The binder covered a patch of β-strands and adjoining loops on putative ferrous iron transport protein A from Bdellovibrio, a largely nonpolar surface bordered by charged side chains. All structures were computed, and every outcome was deduced from them rather than measured.

Target sequence: MNLHDMTIKSGQSVEITGFAGEDVLRERLHEMGLRVGSIITILGKAPFGGPLLIRFNTSFLALRKEEASCALVMLK

Starting antibody Fv: VH: EVQLVQSGAEVKKPGSSVKVSCKASGGSFDAYTSSWVRQAPGQGLEWMGGIFTSFGLENYAQKFQGRVTITADESTSTAYMELSSLRSEDTAVYYCARIPINAGRPGDGFHSWGQGTLVTVSS VL: NFMLTQPHSVSESPGKTVTISCTRSSGKMNENAVYWYQQRPGSAPTTVIYRNSFRPSGVPDRFSGSIDSSSNSASLTISGLKTEDEADYYCQSIDLDTLTWVFGGGTKLTVL

In silico complex, binder last:
């Protein structure tokens, strides 16, 4: 299950279990500090295929649809 | 690089409202926020509130709750801050800024400030 | 809600190093991102440090940020001081659970 397709209520946390998809997009996620084992909290999602707002470590990030699709996750 | 251009200075009477605009130009907007900060004469910076417009999230400092409304129009790339029930202590320079999001990405990413808008509240 | 406390002023000579502290009253500084802004007189603030220690493009590497968890504080360090560094400096942090932002009271840096 990837982070884009998962139906998650605002405030839920997930753990990254892996990465898939294009190398460029995976590298972008890595540059943002995301790793296998990272715990992220969903803050909200923009409509119409828009980005996902997450809390991660000491900050928040917006992940585009294509970026979020590269993160494989499970509920915590 | 995104540039933020704010509306011009305003003089207001106590009890009235003011609406300041902040137009973004010179770049692509990603998923996005506007944040509003004011600075009274000789004083420091004070966060008023922000909105993650595309996410439907609005957050205001407790001091301004009930008096401030922050909105955005994505079709014109413009954010707005409206402050009601104005008092003389609301005389300040009001800044818009982008809340840091996707900070740390190579090449960009990051917090921009408008030039400021002086709002003077006098009787 | 929390407060960020900065010294009111600091001064140092050109070429030297200055450190501006920012102490958080409640909640953990190392669990919430810290930002630093420079404001010259009559100008809008500009960001010099984001997310504790990163510099925006165009900010010299003589500006650095750090966190000290034991004192619950952040620091902005400016080495090789130049007269153009004379400005007000503000720290800012967030409560990530509520997305509530707070500025420090500001520090006037004088370069003599």

Residues were numbered sequentially along each chain. At the outset, heavy-chain F52, F55 and I101 lay against the target strands around L53 and F60, while light-chain I94, L96, L99 and W101 gathered on target F60. Salt bridges joined heavy-chain D30 to target R64 and light-chain D97 to target R55. Each variant was built on and compared with the reference, the best design up to that point.

Light-chain L99Y replaced a CDR-L3 leucine that rested on target F60. The substitution was predicted to be tolerated, with no gain, and was not kept. The tyrosine still met F60 and also reached target L43, but heavy-chain I101 lost contact with target L53, so the two changes may have offset each other.

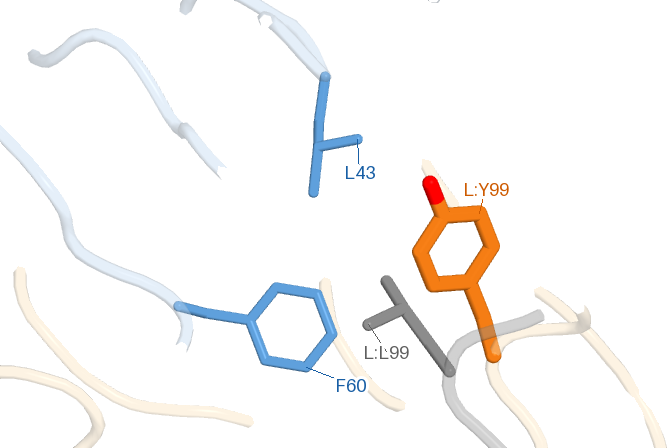
Light-chain L99Y beside target L43 and F60, with the old side chain in gray, the new one in orange and target residues in blue. Throughout, dashed lines are the polar contacts of just the one model drawn; the description keeps to bonds found in a majority of the models.

Heavy-chain F55Y added a hydroxyl to a CDR-H2 ring that lay across target G44–A46 and P51–L53. This variant ranked level with the reference, which stayed in place. The tyrosine formed a hydrogen bond to the backbone of target P51 and retained the packing except at L52. Burying a hydroxyl means stripping it of water, and the new bond perhaps only repaid that cost.

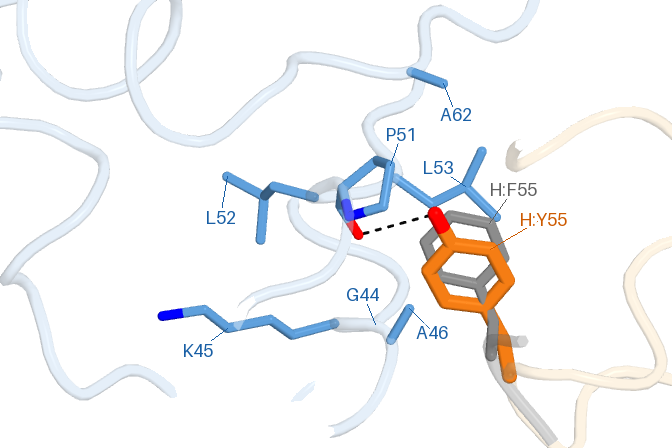
Heavy-chain F55Y with target G44–A46, P51–L53 and A62.

Heavy-chain D30M removed the charge from the CDR-H1 residue paired with target R64. The ranking was essentially unchanged, and aspartate was retained. Methionine found no lasting contact with the target, which suggested that the salt bridge contributed little, as is common for ion pairs exposed to water.

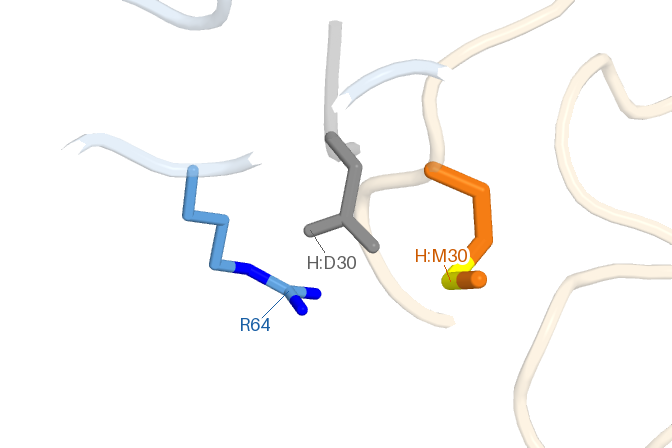
Heavy-chain D30M and target R64.

Heavy-chain N102E altered a CDR-H3 residue that only grazed target F60, L61 and A62. It ranked neither better nor worse and was set aside. The glutamate made a main-chain hydrogen bond with the backbone of target A62. Because that bond did not involve the carboxylate, the added charge appeared to offer nothing of its own.

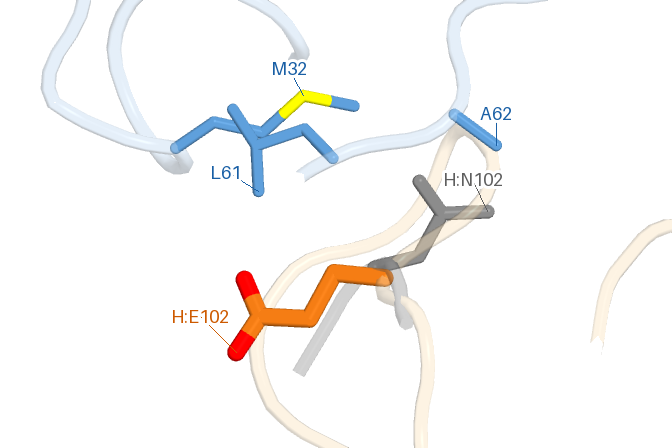
Heavy-chain N102E near target M32, L61 and A62.

Heavy-chain F52Y + light-chain L96T changed two neighbors of target F60. The CDR-H2 phenylalanine also touched target L53, and the CDR-L3 leucine touched target R55, T58 and S59. The pair was predicted to be damaging and was rejected. The complex could not be modelled reliably, leaving the new contacts unknown. Each substitution brought a hydroxyl to a nonpolar contact, a plausible cost, but their effects could not be separated.

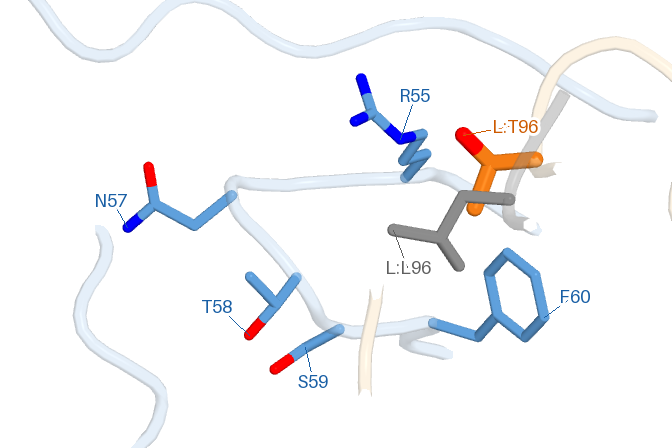
Light-chain L96T with target R55 and N57–F60.

Heavy-chain F55W enlarged the ring spanning target G44–A46 and P51–L53. This variant was predicted to bind more tightly and became the reference. Tryptophan packed against the same stretch, apart from L52, extended to target A62, and formed hydrogen bonds to the backbone of target G44 and P51. Heavy-chain I101 lost its contact with target L53. Since tyrosine had also bonded to P51 without benefit, the advantage probably came from the broader indole, which could cover more of the strands while presenting its NH to their backbone.

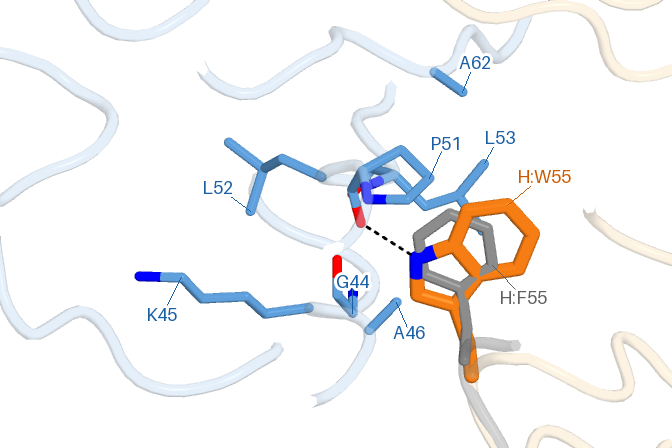
Heavy-chain F55W with target G44–A46, P51–L53 and A62.

Heavy-chain S54T modified the adjacent CDR-H2 serine, which lightly brushed target A46 and P47. No appreciable change in rank followed, and serine remained. The threonine leaned on target P51, but the surface added by a methyl group was presumably too small to matter.

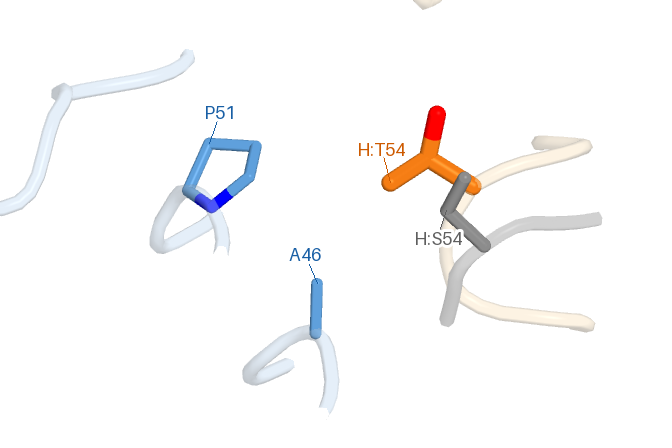
Heavy-chain S54T beside target A46 and P51.

Heavy-chain G107L + light-chain E31Q replaced a CDR-H3 glycine whose backbone was hydrogen-bonded to that of target F60, along with a CDR-L1 glutamate in marginal contact with target N57 and T58. The variant ranked worse and was dropped. Leucine lost the bond and only skimmed target S59, while the glutamine made a backbone hydrogen bond with target R55. A side chain at heavy-chain position 107 may have kept the loop from approaching the strand, although neither substitution was tested alone.

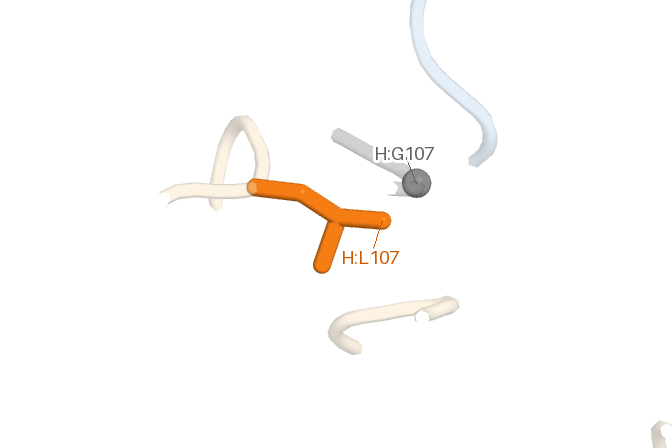
Heavy-chain G107L, with the previous binder superimposed on the new pose and no target residue near enough to draw.

Heavy-chain W55T + light-chain D97Y exchanged the tryptophan covering target G44–A46, P51, L53 and A62, and the CDR-L3 aspartate paired with target R55. Binding was predicted to be far weaker, and the reference stood. No dependable binding geometry emerged. Threonine could hardly have covered the same area as an indole, and tyrosine could not form the salt bridge, so either loss or both may have been responsible.

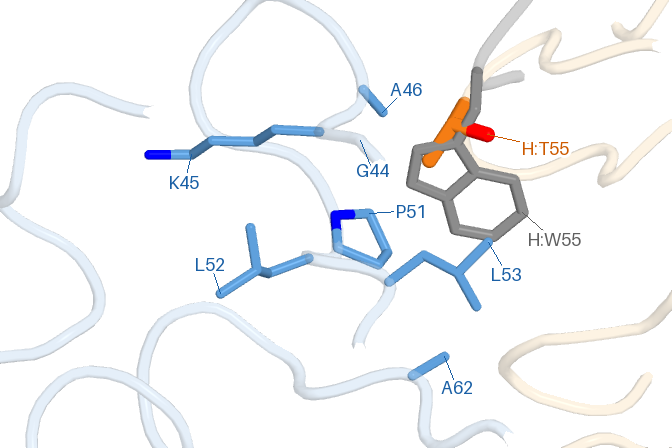
Heavy-chain W55T with target G44–A46, P51–L53 and A62.

Heavy-chain G104F + G107F put aromatic rings on two CDR-H3 glycines that formed main-chain hydrogen bonds with target A62 and F60, respectively. This combination ranked worse and was not carried forward. Both bonds disappeared: heavy-chain F104 only brushed target E31 and M32, and F107 had no stable partner. Light-chain R51 picked up a contact with target S59. The rings apparently disturbed the pairing of loop and strand without supplying enough packing in return.

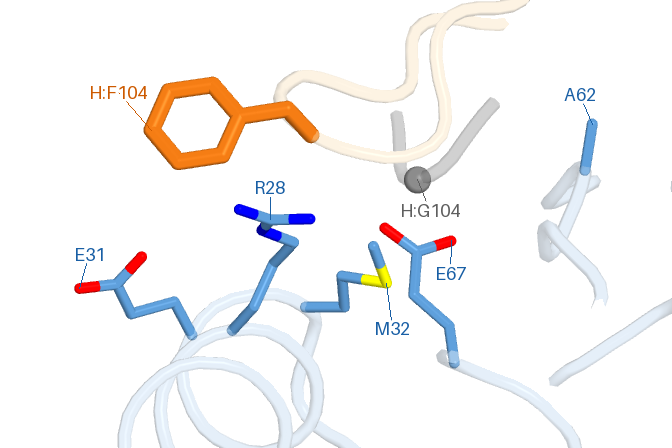
Heavy-chain G104F among target R28, E31, M32, A62 and E67.

Light-chain Y35L changed a CDR-L1 tyrosine that made only glancing contact with target S59. The substitution was predicted to be damaging, so tyrosine stayed. The variant's placement on the target was uncertain, and so slight an original contact did not explain the result. The ring may instead have supported neighboring binder loops.

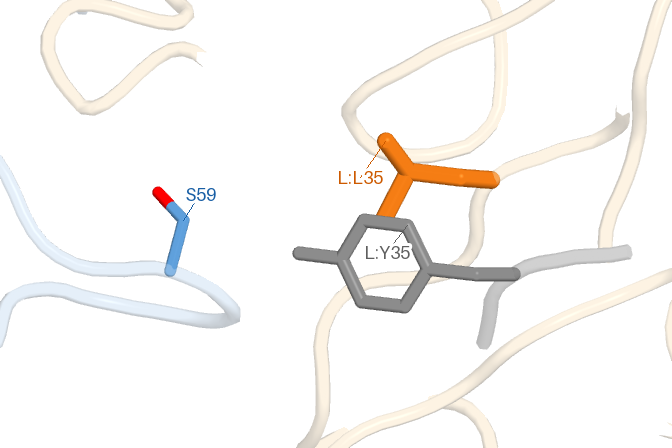
Light-chain Y35L and target S59.

Heavy-chain L57K + light-chain E31S altered two lightly engaged residues, the CDR-H2 leucine near target L43 and L53 and the glutamate near target N57 and T58. The variant was predicted to bind more weakly and was discarded. Lysine formed a hydrogen bond to the backbone of target L43, serine remained as peripheral as glutamate had been, and heavy-chain I101 regained target L53. These contacts did not account for the decline, though placing a charge beside nonpolar leucines might have been costly.

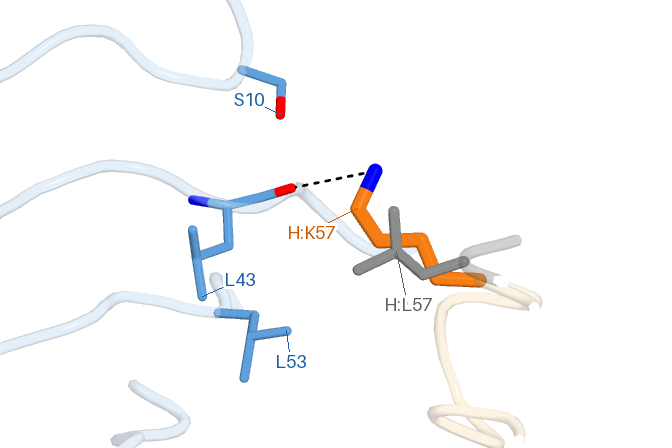
Heavy-chain L57K with target S10, L43 and L53.

Heavy-chain P106L + light-chain L96Y replaced a CDR-H3 proline that skirted target S59–L61 and the leucine seated against target R55 and T58–F60. It ranked worse than the reference, which was retained. The new leucine packed against target F60 and bonded to its backbone, and heavy-chain R105 engaged target M32, S59 and L61. The tyrosine touched target R55 and F60 and bonded to the T58 backbone. However, heavy-chain I101 left target F60, light-chain A33 stopped packing against target T58, and the light-chain D97 salt bridge broke. The larger residues seemed to have won their contacts at the expense of more useful ones.

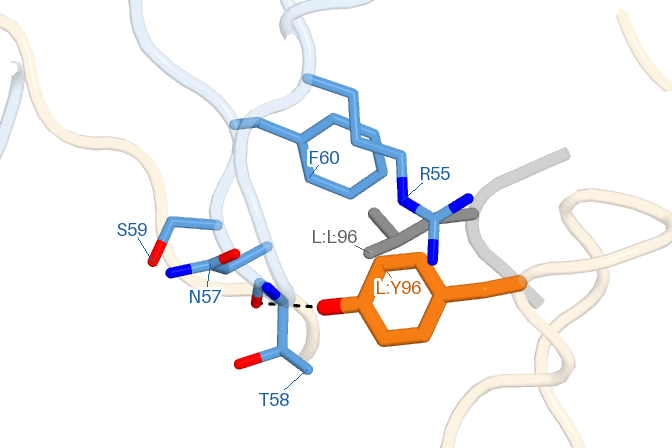
Light-chain L96Y with target R55 and N57–F60.

Heavy-chain I101A + A103F shortened a CDR-H3 isoleucine lying on target F60 and A62 and enlarged an alanine lying on target R64. Weaker binding was predicted, and neither substitution was adopted. The modelled complex was too uncertain for contacts to be assigned. Lost nonpolar packing at heavy-chain position 101 and crowding at 103 were both possible causes.

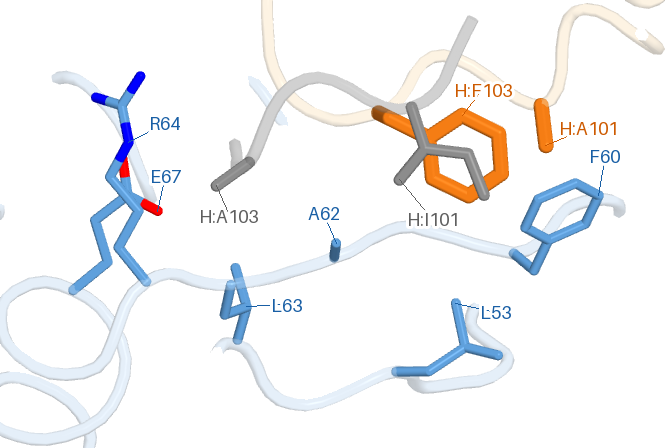
Heavy-chain I101A + A103F, with the variant superimposed on the earlier design's pose, beside target L53, F60, A62–R64 and E67.

Heavy-chain G104D gave an acidic side chain to the glycine bonded to the backbone of target A62. It was predicted to be tolerated but did not displace the reference. Aspartate gave up the bond and rested against target M32, while heavy-chain I101 recovered target L53. Glycine therefore seemed dispensable here, with the new packing perhaps balancing the lost bond.

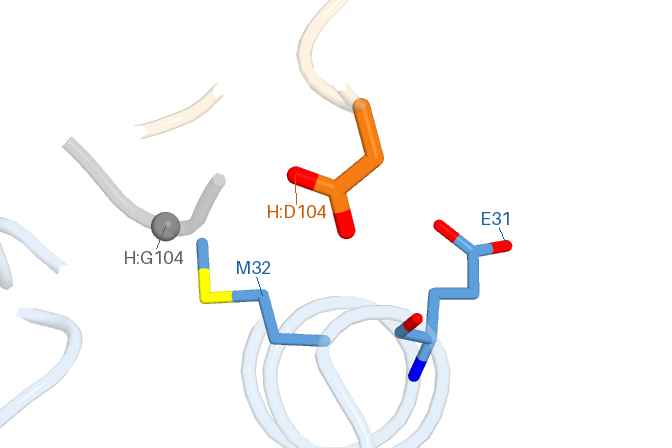
Heavy-chain G104D near target E31 and M32, with the previous binder superimposed on the new pose.

Heavy-chain A103T + G104P changed the alanine against target R64 and the glycine bonded to target A62. The variant ranked far better and became the reference. Proline nestled among target R28, L29, M32 and E67 on the helices and L63 on the strand, whereas threonine only grazed target M32, L61 and A62. Heavy-chain N102 took over the backbone bond with A62 and packed against L61, and heavy-chain I101 again met target L53. The compact proline ring may have both filled this recess and stiffened the loop in a suitable shape, but no variant separated its contribution from that of threonine.

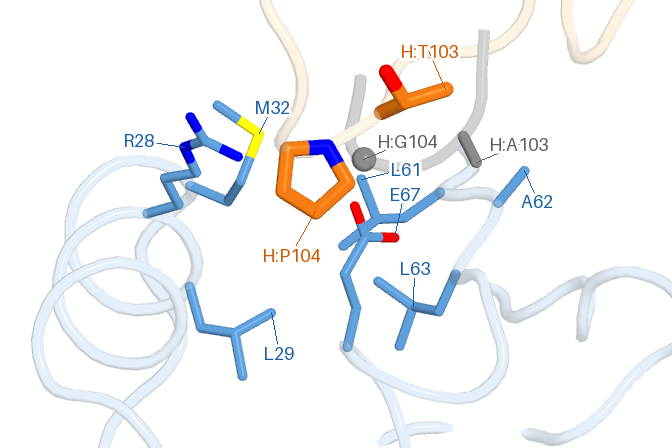
Heavy-chain A103T + G104P with target R28, L29, M32, L61–L63 and E67.

The best design overall carried heavy-chain F55W + A103T + G104P with an unchanged light chain. It ranked far better than the starting Fv, and its interface was predicted with confidence. In that model, heavy-chain W55 kept its hydrogen bond to target P51 but not to G44, and heavy-chain L57 rested on target L43. Heavy-chain R105 formed a salt bridge with target E67, although it also lay against the like-charged target R64.

Final Fv: VH: EVQLVQSGAEVKKPGSSVKVSCKASGGSFDAYTSSWVRQAPGQGLEWMGGIFTSWGLENYAQKFQGRVTITADESTSTAYMELSSLRSEDTAVYYCARIPINTPRPGDGFHSWGQGTLVTVSS VL: NFMLTQPHSVSESPGKTVTISCTRSSGKMNENAVYWYQQRPGSAPTTVIYRNSFRPSGVPDRFSGSIDSSSNSASLTISGLKTEDEADYYCQSIDLDTLTWVFGGGTKLTVL

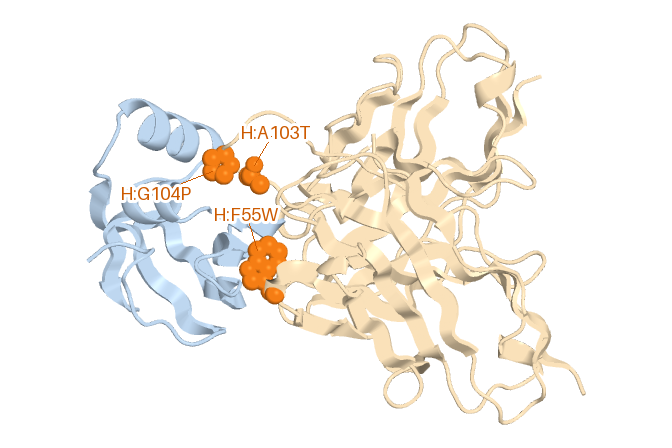
The final complex, with the target in pale blue, the binder in pale orange and side chains that differ from the start as orange spheres.

Taken together, the predictions favored nonpolar coverage of the target strands, supported by hydrogen bonds to their backbone. Heavy-chain position 55 was best served by a broad aromatic side chain, with tryptophan ahead of phenylalanine and tyrosine. Hydrophobic heavy-chain F52 and I101 and light-chain I94, L96 and L99 surrounded target F60, with light-chain D97 pairing with target R55 alongside. In CDR-H3, the favored arrangement was threonine and proline at heavy-chain positions 103 and 104, which extended the packing onto the target helices while the loop stayed bonded to target A62. Heavy-chain positions 30, 54 and 102 and light-chain position 99 accepted the substitutions tried without benefit.

The predictions disfavored leucine in place of light-chain Y35. They also went against variants with bulky residues at heavy-chain 107, small ones at heavy-chain 55 or 101, added polarity or charge at heavy-chain 52 or 57, or replacements of light-chain L96 or D97, although each of these cautions rested on paired substitutions.